Client: The target is a UPF0033 domain-containing protein from Variovorax.

Target sequence: MHALLVDTRGTRCPTPLLRLRKALRRCEPGRVLELAADDPAAFIDIPRALAELPAQLFAVRDEGAYRVFVILRC

Starting nanobody: EVQLVESGGGLVQPGRSLTLSCAASGFSARDNSMGWYRQAPGKQRELVAAIRGGTTIYADSVKGRFTISRDNAKNSIYLQMNSLRPEDTALYYCAALDELIVIEYWGQGTQVTVSS

Predicted structure:
Amino acid sequence: MHALLVDTRGTRCPTPLLRLRKALRRCEPGRVLELAADDPAAFIDIPRALAELPAQLFAVRDEGAYRVFVILRC
Amino acid sequence: EVQLVESGGGLVQPGRSLTLSCAASGFSARDNSMGWYRQAPGKQRELVAAIRGGTTIYADSVKGRFTISRDNAKNSIYLQMNSLRPEDTALYYCAALDELIVIEYWGQGTQVTVSS
């Protein structure tokens, strides 16, 4: 499976979460997404939202200026 | 204190195999996500493989060649690397995600060099 890039850098709440929800609706179960975010609010909002979405968080890569969330669409 | 200790890296010829190991302490491999990242000189770190519960994910570049596994009794994960290529040359890191506080822990890394 290849990862789908969801780049939300340069956006602010609520845009990163809206893009995540849209990407999850459009991909099939088993797809891996990499969500890049640089809004500090997204660092809290994304993990919180995933608990109520058909998704699992596998990793968080801290790149300093941004983070990449590795998410599996369930 | 969470500690991750990698081992098993080395110099091997193309087409050969290696197995990497990561022993975790202060952290439950059974209850959390763990995985392998790699970083080649001048490149960004990339996820190689991860395991969470009974589910595994892999980078496209390693599918069919690499296998991640977990031994709950030893609180360890492994990466079986088959059909190694020069482009697999990198520093390989074990990583663990504490899903409760959303903090990722890293080992020191183990070098894998694939060269003639």
């Amino acid at each position: 499976m290849h990862a789908l890039l969801v780049d939300t850098r340069g956006t602010r709440c609520p845009t990163p979460l809206l893009r995540l929800r849209k990407a999850l609706r459009r991909c099939e179960p088993g797809r891996v997404l990499e969500l890049a975010a640089d809004d500090p609010a997204a660092f809290i909002d994304i993990p919180r939202a995933l608990a109520e979405l058909p998704a699992q968080l596998f990793a968080v890569r801290d790149e300093g200026a941004y983070r990449v969330f590795v998410i599996l669409r369930c | 204190e969470v500690q991750l200790v990698e081992s098993g890296g080395g110099l091997v010829q193309p087409g050969r195999s290696l197995t990497l190991s990561c022993a975790a302490s202060g952290f439950s491999a059974r209850d959390n996500s763990m995985g392998w990242y790699r970083q080649a000189p001048g490149k960004q770190r990339e996820l190689v493989a991860a395991i969470r519960g009974g589910t595994t994910i892999y980078a496209d570049s390693v599918k069919g060649r690499f296998t991640i596994s977990r031994d709950n009794a030893k609180n360890s994960i492994y990466l079986q690397m088959n059909s190694l290529r020069p482009e697999d040359t990198a520093l390989y890191y074990c990583a663990a995600l504490d899903e409760l506080i959303v903090i990722e822990y890293w080992g020191q890394g183990t070098q894998v060099t694939v060269s003639s």

Consultant: Every structure and every effect on binding here comes from computational prediction, not measurement.

Client: What happens with T to R at position 55 and E to F at position 104 of the binder?

Consultant: T55 rests on target F58, while E104 touches target A59 and hydrogen-bonds to the backbone of target V60. Predicted affinity is lower. The variant has no reliable placement, so its contacts are unknown, though a phenylalanine side chain cannot make that bond.

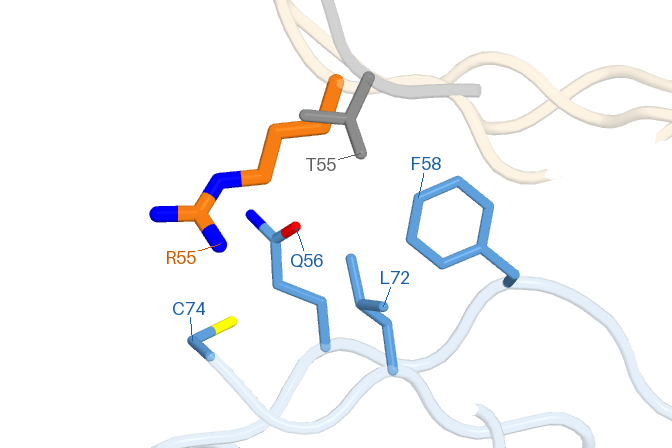
Position 55, T to R, near target Q56, F58, L72 and C74, with the old side chain gray, the new orange and the target blue. Throughout, dashed lines are the polar contacts of just the one model drawn; the discussion ignores those that don't recur across predictions.

Client: What about L to I at position 97 with E to D at position 104?

Consultant: L97 lies against target L57, A59 and V60, sharing the last two with E104. These edits are expected to reduce affinity. The binding geometry becomes uncertain; perhaps even similar side chains fit poorly when their branching or reach changes.

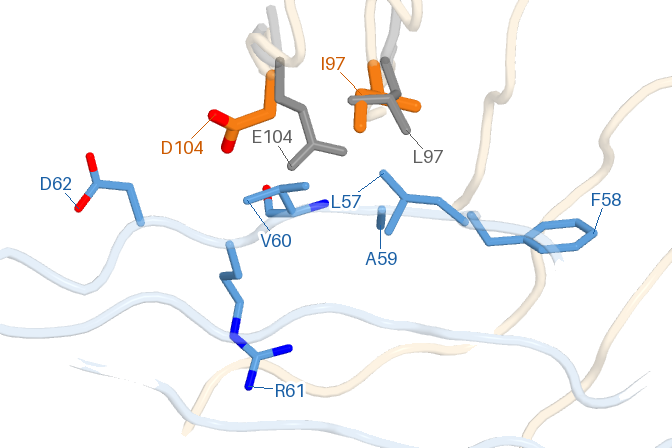
Positions 97, L to I, and 104, E to D, beside target L57 through D62.

Client: And I to F at position 57 alone?

Consultant: Binder I57 touches target V32 and F58. Predicted affinity is much lower. No convincing complex emerges, possibly because this hydrophobic patch cannot accommodate a rigid ring.

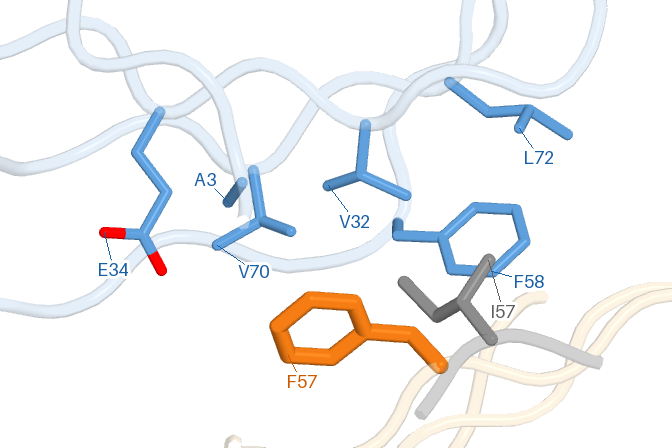
Position 57, I to F, near target V32, F58, V70 and L72.

Client: How about N to Y at position 32 and E to A at position 99?

Consultant: Binder N32 has no stable target contact, and E99 only grazes target L57. The pair is predicted to be tolerated, with no clear gain, so the starting design remains the running best. Y32 makes no stable contact either, and A99 brushes target P47. Binder R52 and E104 stop packing against target Q56 and A59, respectively, apparently at little net cost.

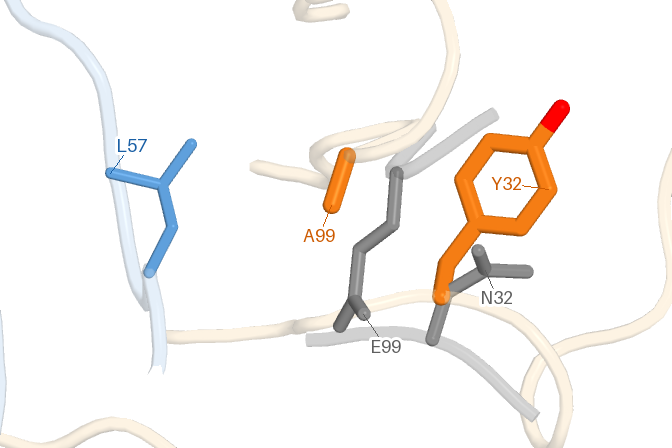
Positions 99, E to A, and 32, N to Y, with target L57.

Client: What of L to R at position 100 with E to L at position 104?

Consultant: L100 has no consistent partner, whereas E104 bonds to the target's V60 backbone. This variant is predicted to be damaging. Its position on the target is unresolved, but losing the glutamate's bond may contribute.

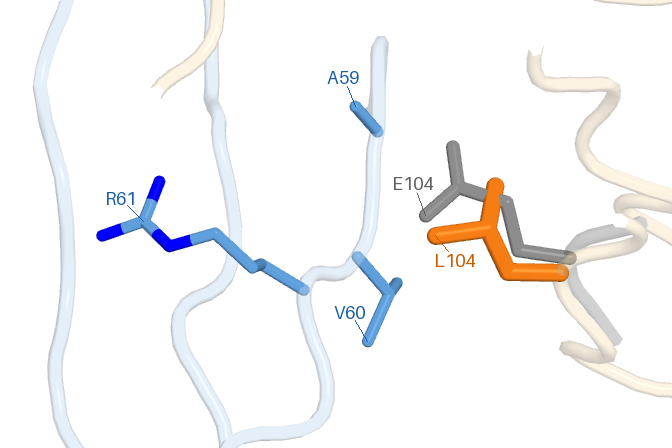
Position 104, E to L, beside target A59, V60 and R61.

Client: And T to W at position 55 with I to M at position 57?

Consultant: Both original residues touch target F58, and I57 also meets target V32. Affinity is expected to fall. The new contacts cannot be assigned reliably; a bulky tryptophan or flexible methionine might fit less well around F58.

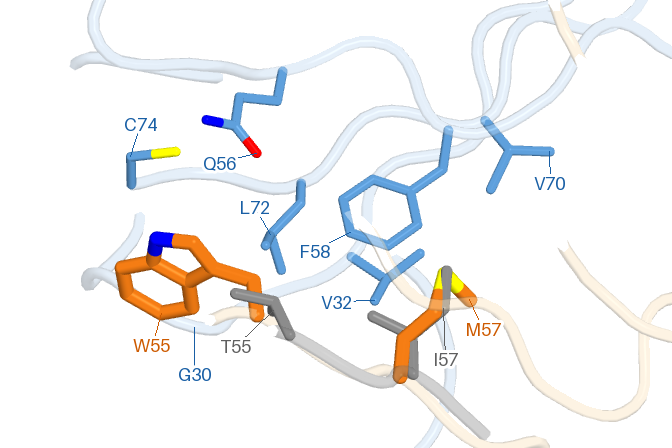
Positions 57, I to M, and 55, T to W, near target V32, Q56, F58 and L72.

Client: What about V to A at position 102 with E to L at position 104?

Consultant: V102 sits against target P47, and E104 against target A59 and V60. Predicted affinity is lower, and no dependable binding arrangement appears. Replacing E104 is a plausible cause, but the accompanying edit prevents a firm assignment.

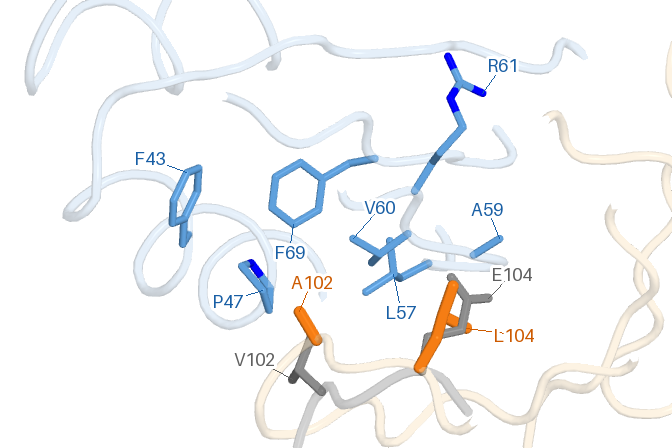
Positions 102, V to A, and 104, E to L, near target P47, A59 and V60.

Client: How do R to N at position 52 and T to N at position 55 fare?

Consultant: In CDR2, R52 hydrogen-bonds to target Q56 and lies against it and F58; T55 also touches F58. The edits are expected to enhance affinity, making this the running best. N52 keeps both packing partners, bonds to Q56 through its own backbone, and adds a bond to the target's L57 backbone. N55 bonds to Q56 and touches it and target L72, while binder A50 now meets F58. Short amides probably suit the polar groups along this strand, though neither edit can be credited alone.

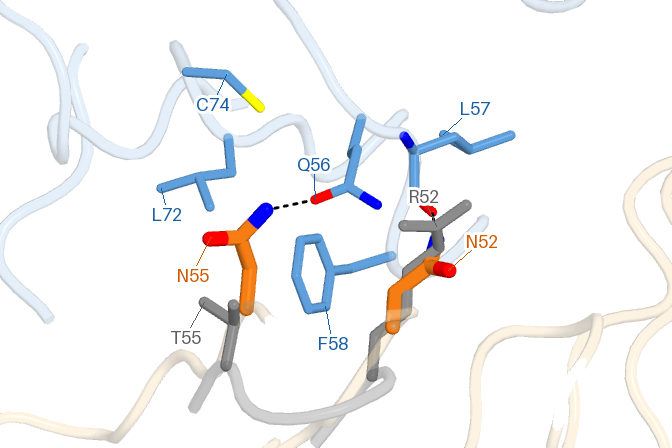
Positions 52, R to N, and 55, T to N, with target Q56, L57, F58 and L72.

Client: From there, what about I to T at position 101 and V to A at position 102?

Consultant: I101 has no persistent target contact, while V102 now touches target P47 and V60. Predicted affinity is higher, and both edits carry forward. T101 still lacks a partner, and A102 keeps only P47, so the contacts do not explain the gain.

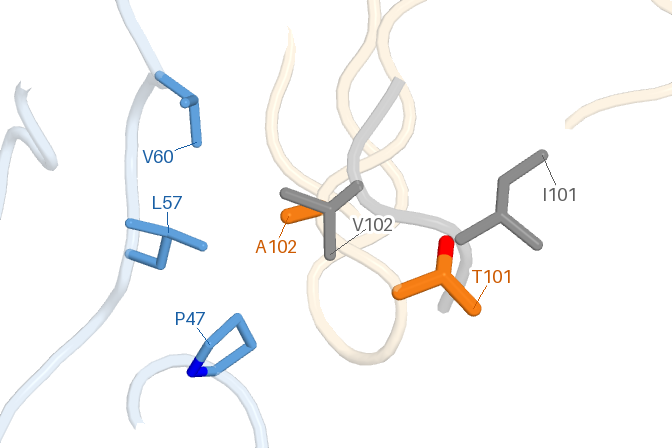
Positions 102, V to A, and 101, I to T, near target P47, L57 and V60.

Client: And E to P at position 99?

Consultant: E99, in CDR3, only skims target P47 and L57. Proline is predicted to be advantageous and joins the running best. It skims the same residues, but binder L97 regains contact with target V60. Meanwhile, binder E104 stops packing against V60, and binder Y58 loses a backbone hydrogen bond to target M1. Proline restricts the backbone, so it may hold the loop in a useful shape.

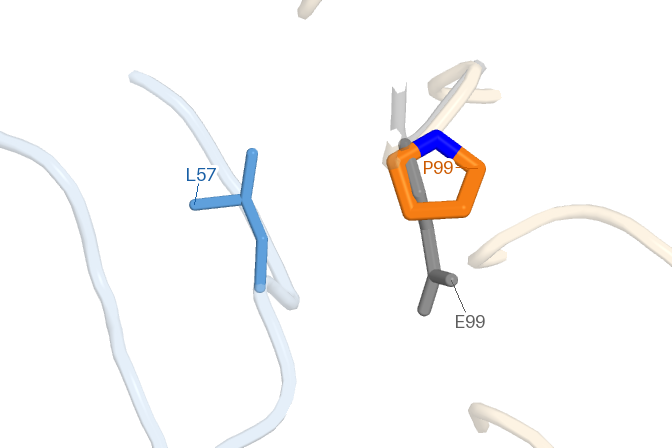
Position 99, E to P, beside target L57.

Client: What about Y to L at position 58 and L to V at position 100?

Consultant: Binder Y58 lightly touches target M1, and L100 brushes target P47, R48 and A51. The pair is expected to reduce affinity. L58 still grazes M1, while V100 reaches only P47 and R48. Shorter reach along that helix might matter, but such faint contacts are weak evidence.

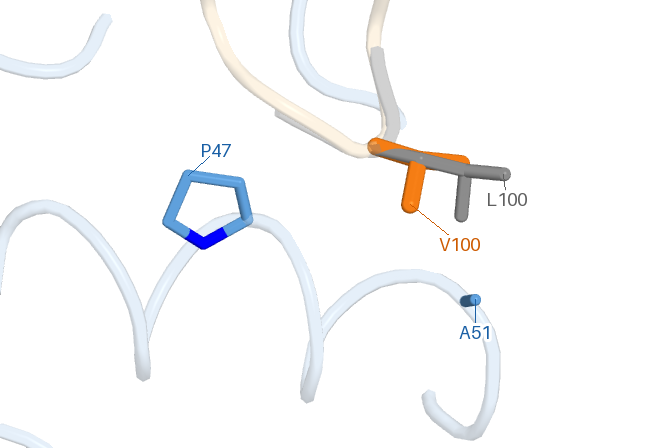
Position 100, L to V, near target P47 and A51.

Client: How about S to A at position 33 with G to L at position 53?

Consultant: S33, in CDR1, rests against target F58 and hydrogen-bonds to its backbone; G53 just reaches target Q56. Predicted affinity drops sharply. A33 keeps the packing but loses the bond, L53 only grazes Q56, and binder I57 loses a contact with target M1. Removing the hydroxyl probably hurts, although losing glycine's flexibility could too.

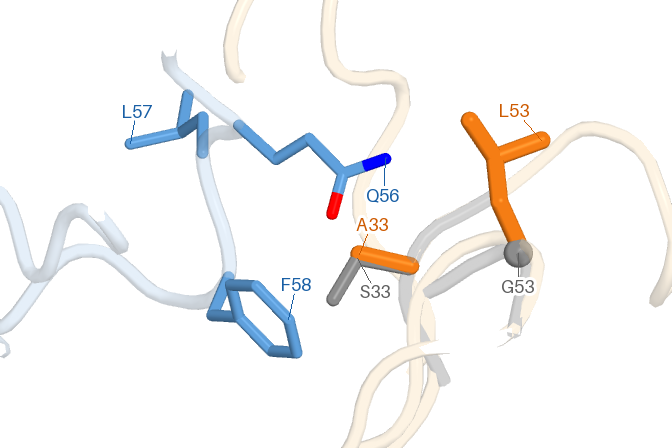
Positions 33, S to A, and 53, G to L, beside target Q56, L57 and F58.

Client: And S to L at position 33 with L to W at position 100?

Consultant: S33 supplies that bond to target F58, while L100 skims the target's helix. The combination is predicted to be severely damaging. No trustworthy placement results. Leucine is larger than serine and lacks its hydroxyl, which may matter, but tryptophan could contribute.

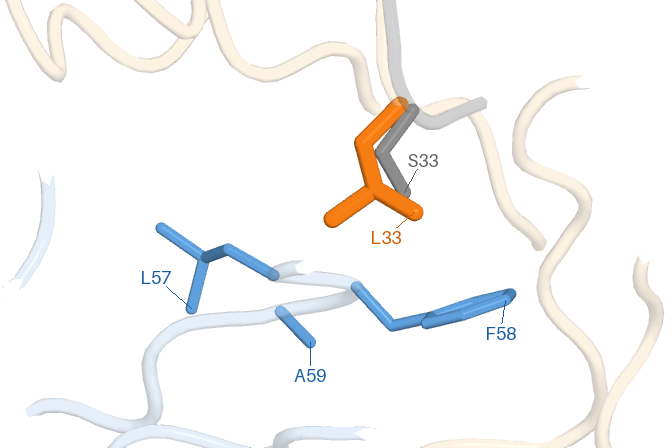
Position 33, S to L, near target L57, F58 and A59, with the variant laid onto the earlier design's pose.

Client: What happens with L to F at position 97 and P to I at position 99?

Consultant: L97 spans target L57, A59 and V60, and P99 grazes target P47 and L57. Predicted affinity is far lower. F97 retains only A59, while I99 settles against L57. The ring may fit the strand poorly, the loop may miss proline's constraint, or both.

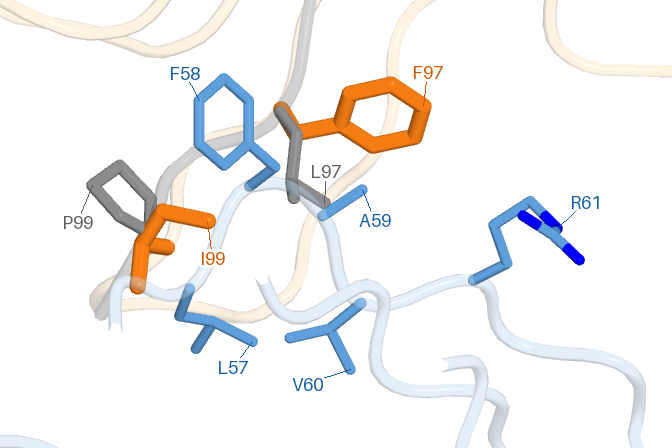
Positions 97, L to F, and 99, P to I, near target L57 through R61, with the old binder laid onto the new pose.

Client: What about A to V at position 29 and N to Y at position 32?

Consultant: Neither CDR1 residue contacts the target consistently. The edits are expected to enhance affinity, and this variant becomes the running best. V29 and Y32 also lack stable contacts, leaving the gain unexplained; an effect on loop shape is possible.

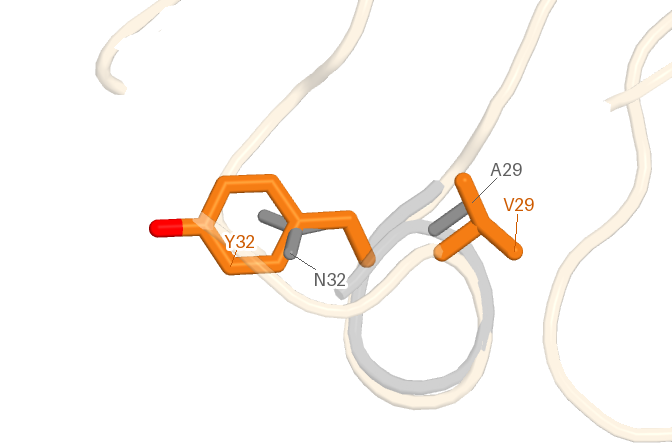
Positions 29, A to V, and 32, N to Y, with no target residue close enough to draw.

Client: And S to R at position 33?

Consultant: S33 touches target F58 and bonds to its backbone. Arginine is expected to reduce affinity greatly. It preserves both interactions, but binder I57 and D60 lose their contacts with target M1, including D60's hydrogen bond. The longer side chain may shift the binder, suggesting that size matters here as well as bonding.

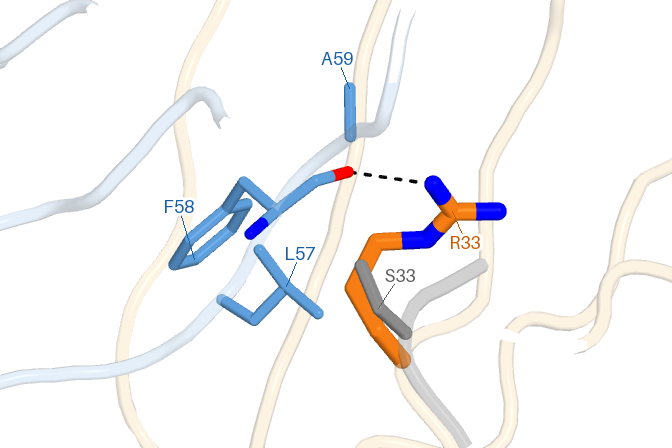
Position 33, S to R, beside target L57, F58 and A59.

Client: Which design is best overall?

Consultant: The one carrying V29, Y32, N52, N55, P99, T101 and A102, whose predicted affinity is far higher than the starting design's and whose interface is confidently modelled.

Final sequence: EVQLVESGGGLVQPGRSLTLSCAASGFSVRDYSMGWYRQAPGKQRELVAAINGGNTIYADSVKGRFTISRDNAKNSIYLQMNSLRPEDTALYYCAALDPLTAIEYWGQGTQVTVSS

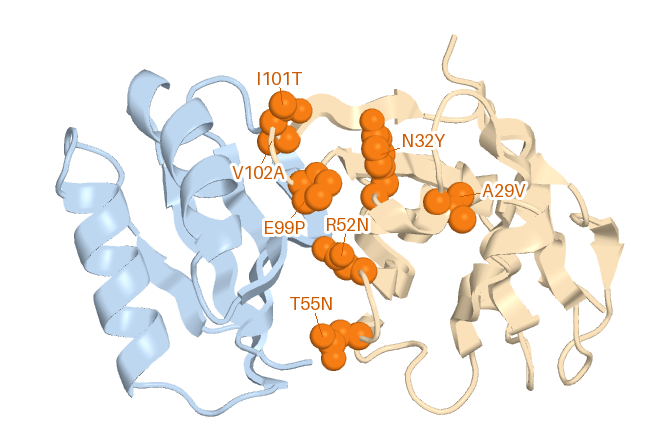
The whole final complex, target pale blue and binder pale orange, with side chains that differ from the start as orange spheres.

Client: What does this target want from a binder?

Consultant: The predictions favor hydrogen bonds and close packing along the target's strand from Q56 to V60. On the binder, that means small polar side chains: S33 for the target's F58 backbone, and N52 with N55 for its Q56 and L57. Nonpolar binder residues complete the fit, with A50 and I57 against target F58, L97 across target L57, A59 and V60, and A102 against target P47. Binder I57 and D60 hold target M1, and proline is favored at binder position 99 despite little direct contact.

The predictions most clearly disfavor arginine at binder position 33 and phenylalanine at 57. Paired edits also argue, less directly, against nonpolar residues at 33 and against replacing L97 or E104, although E104 is not among the final design's main contacts.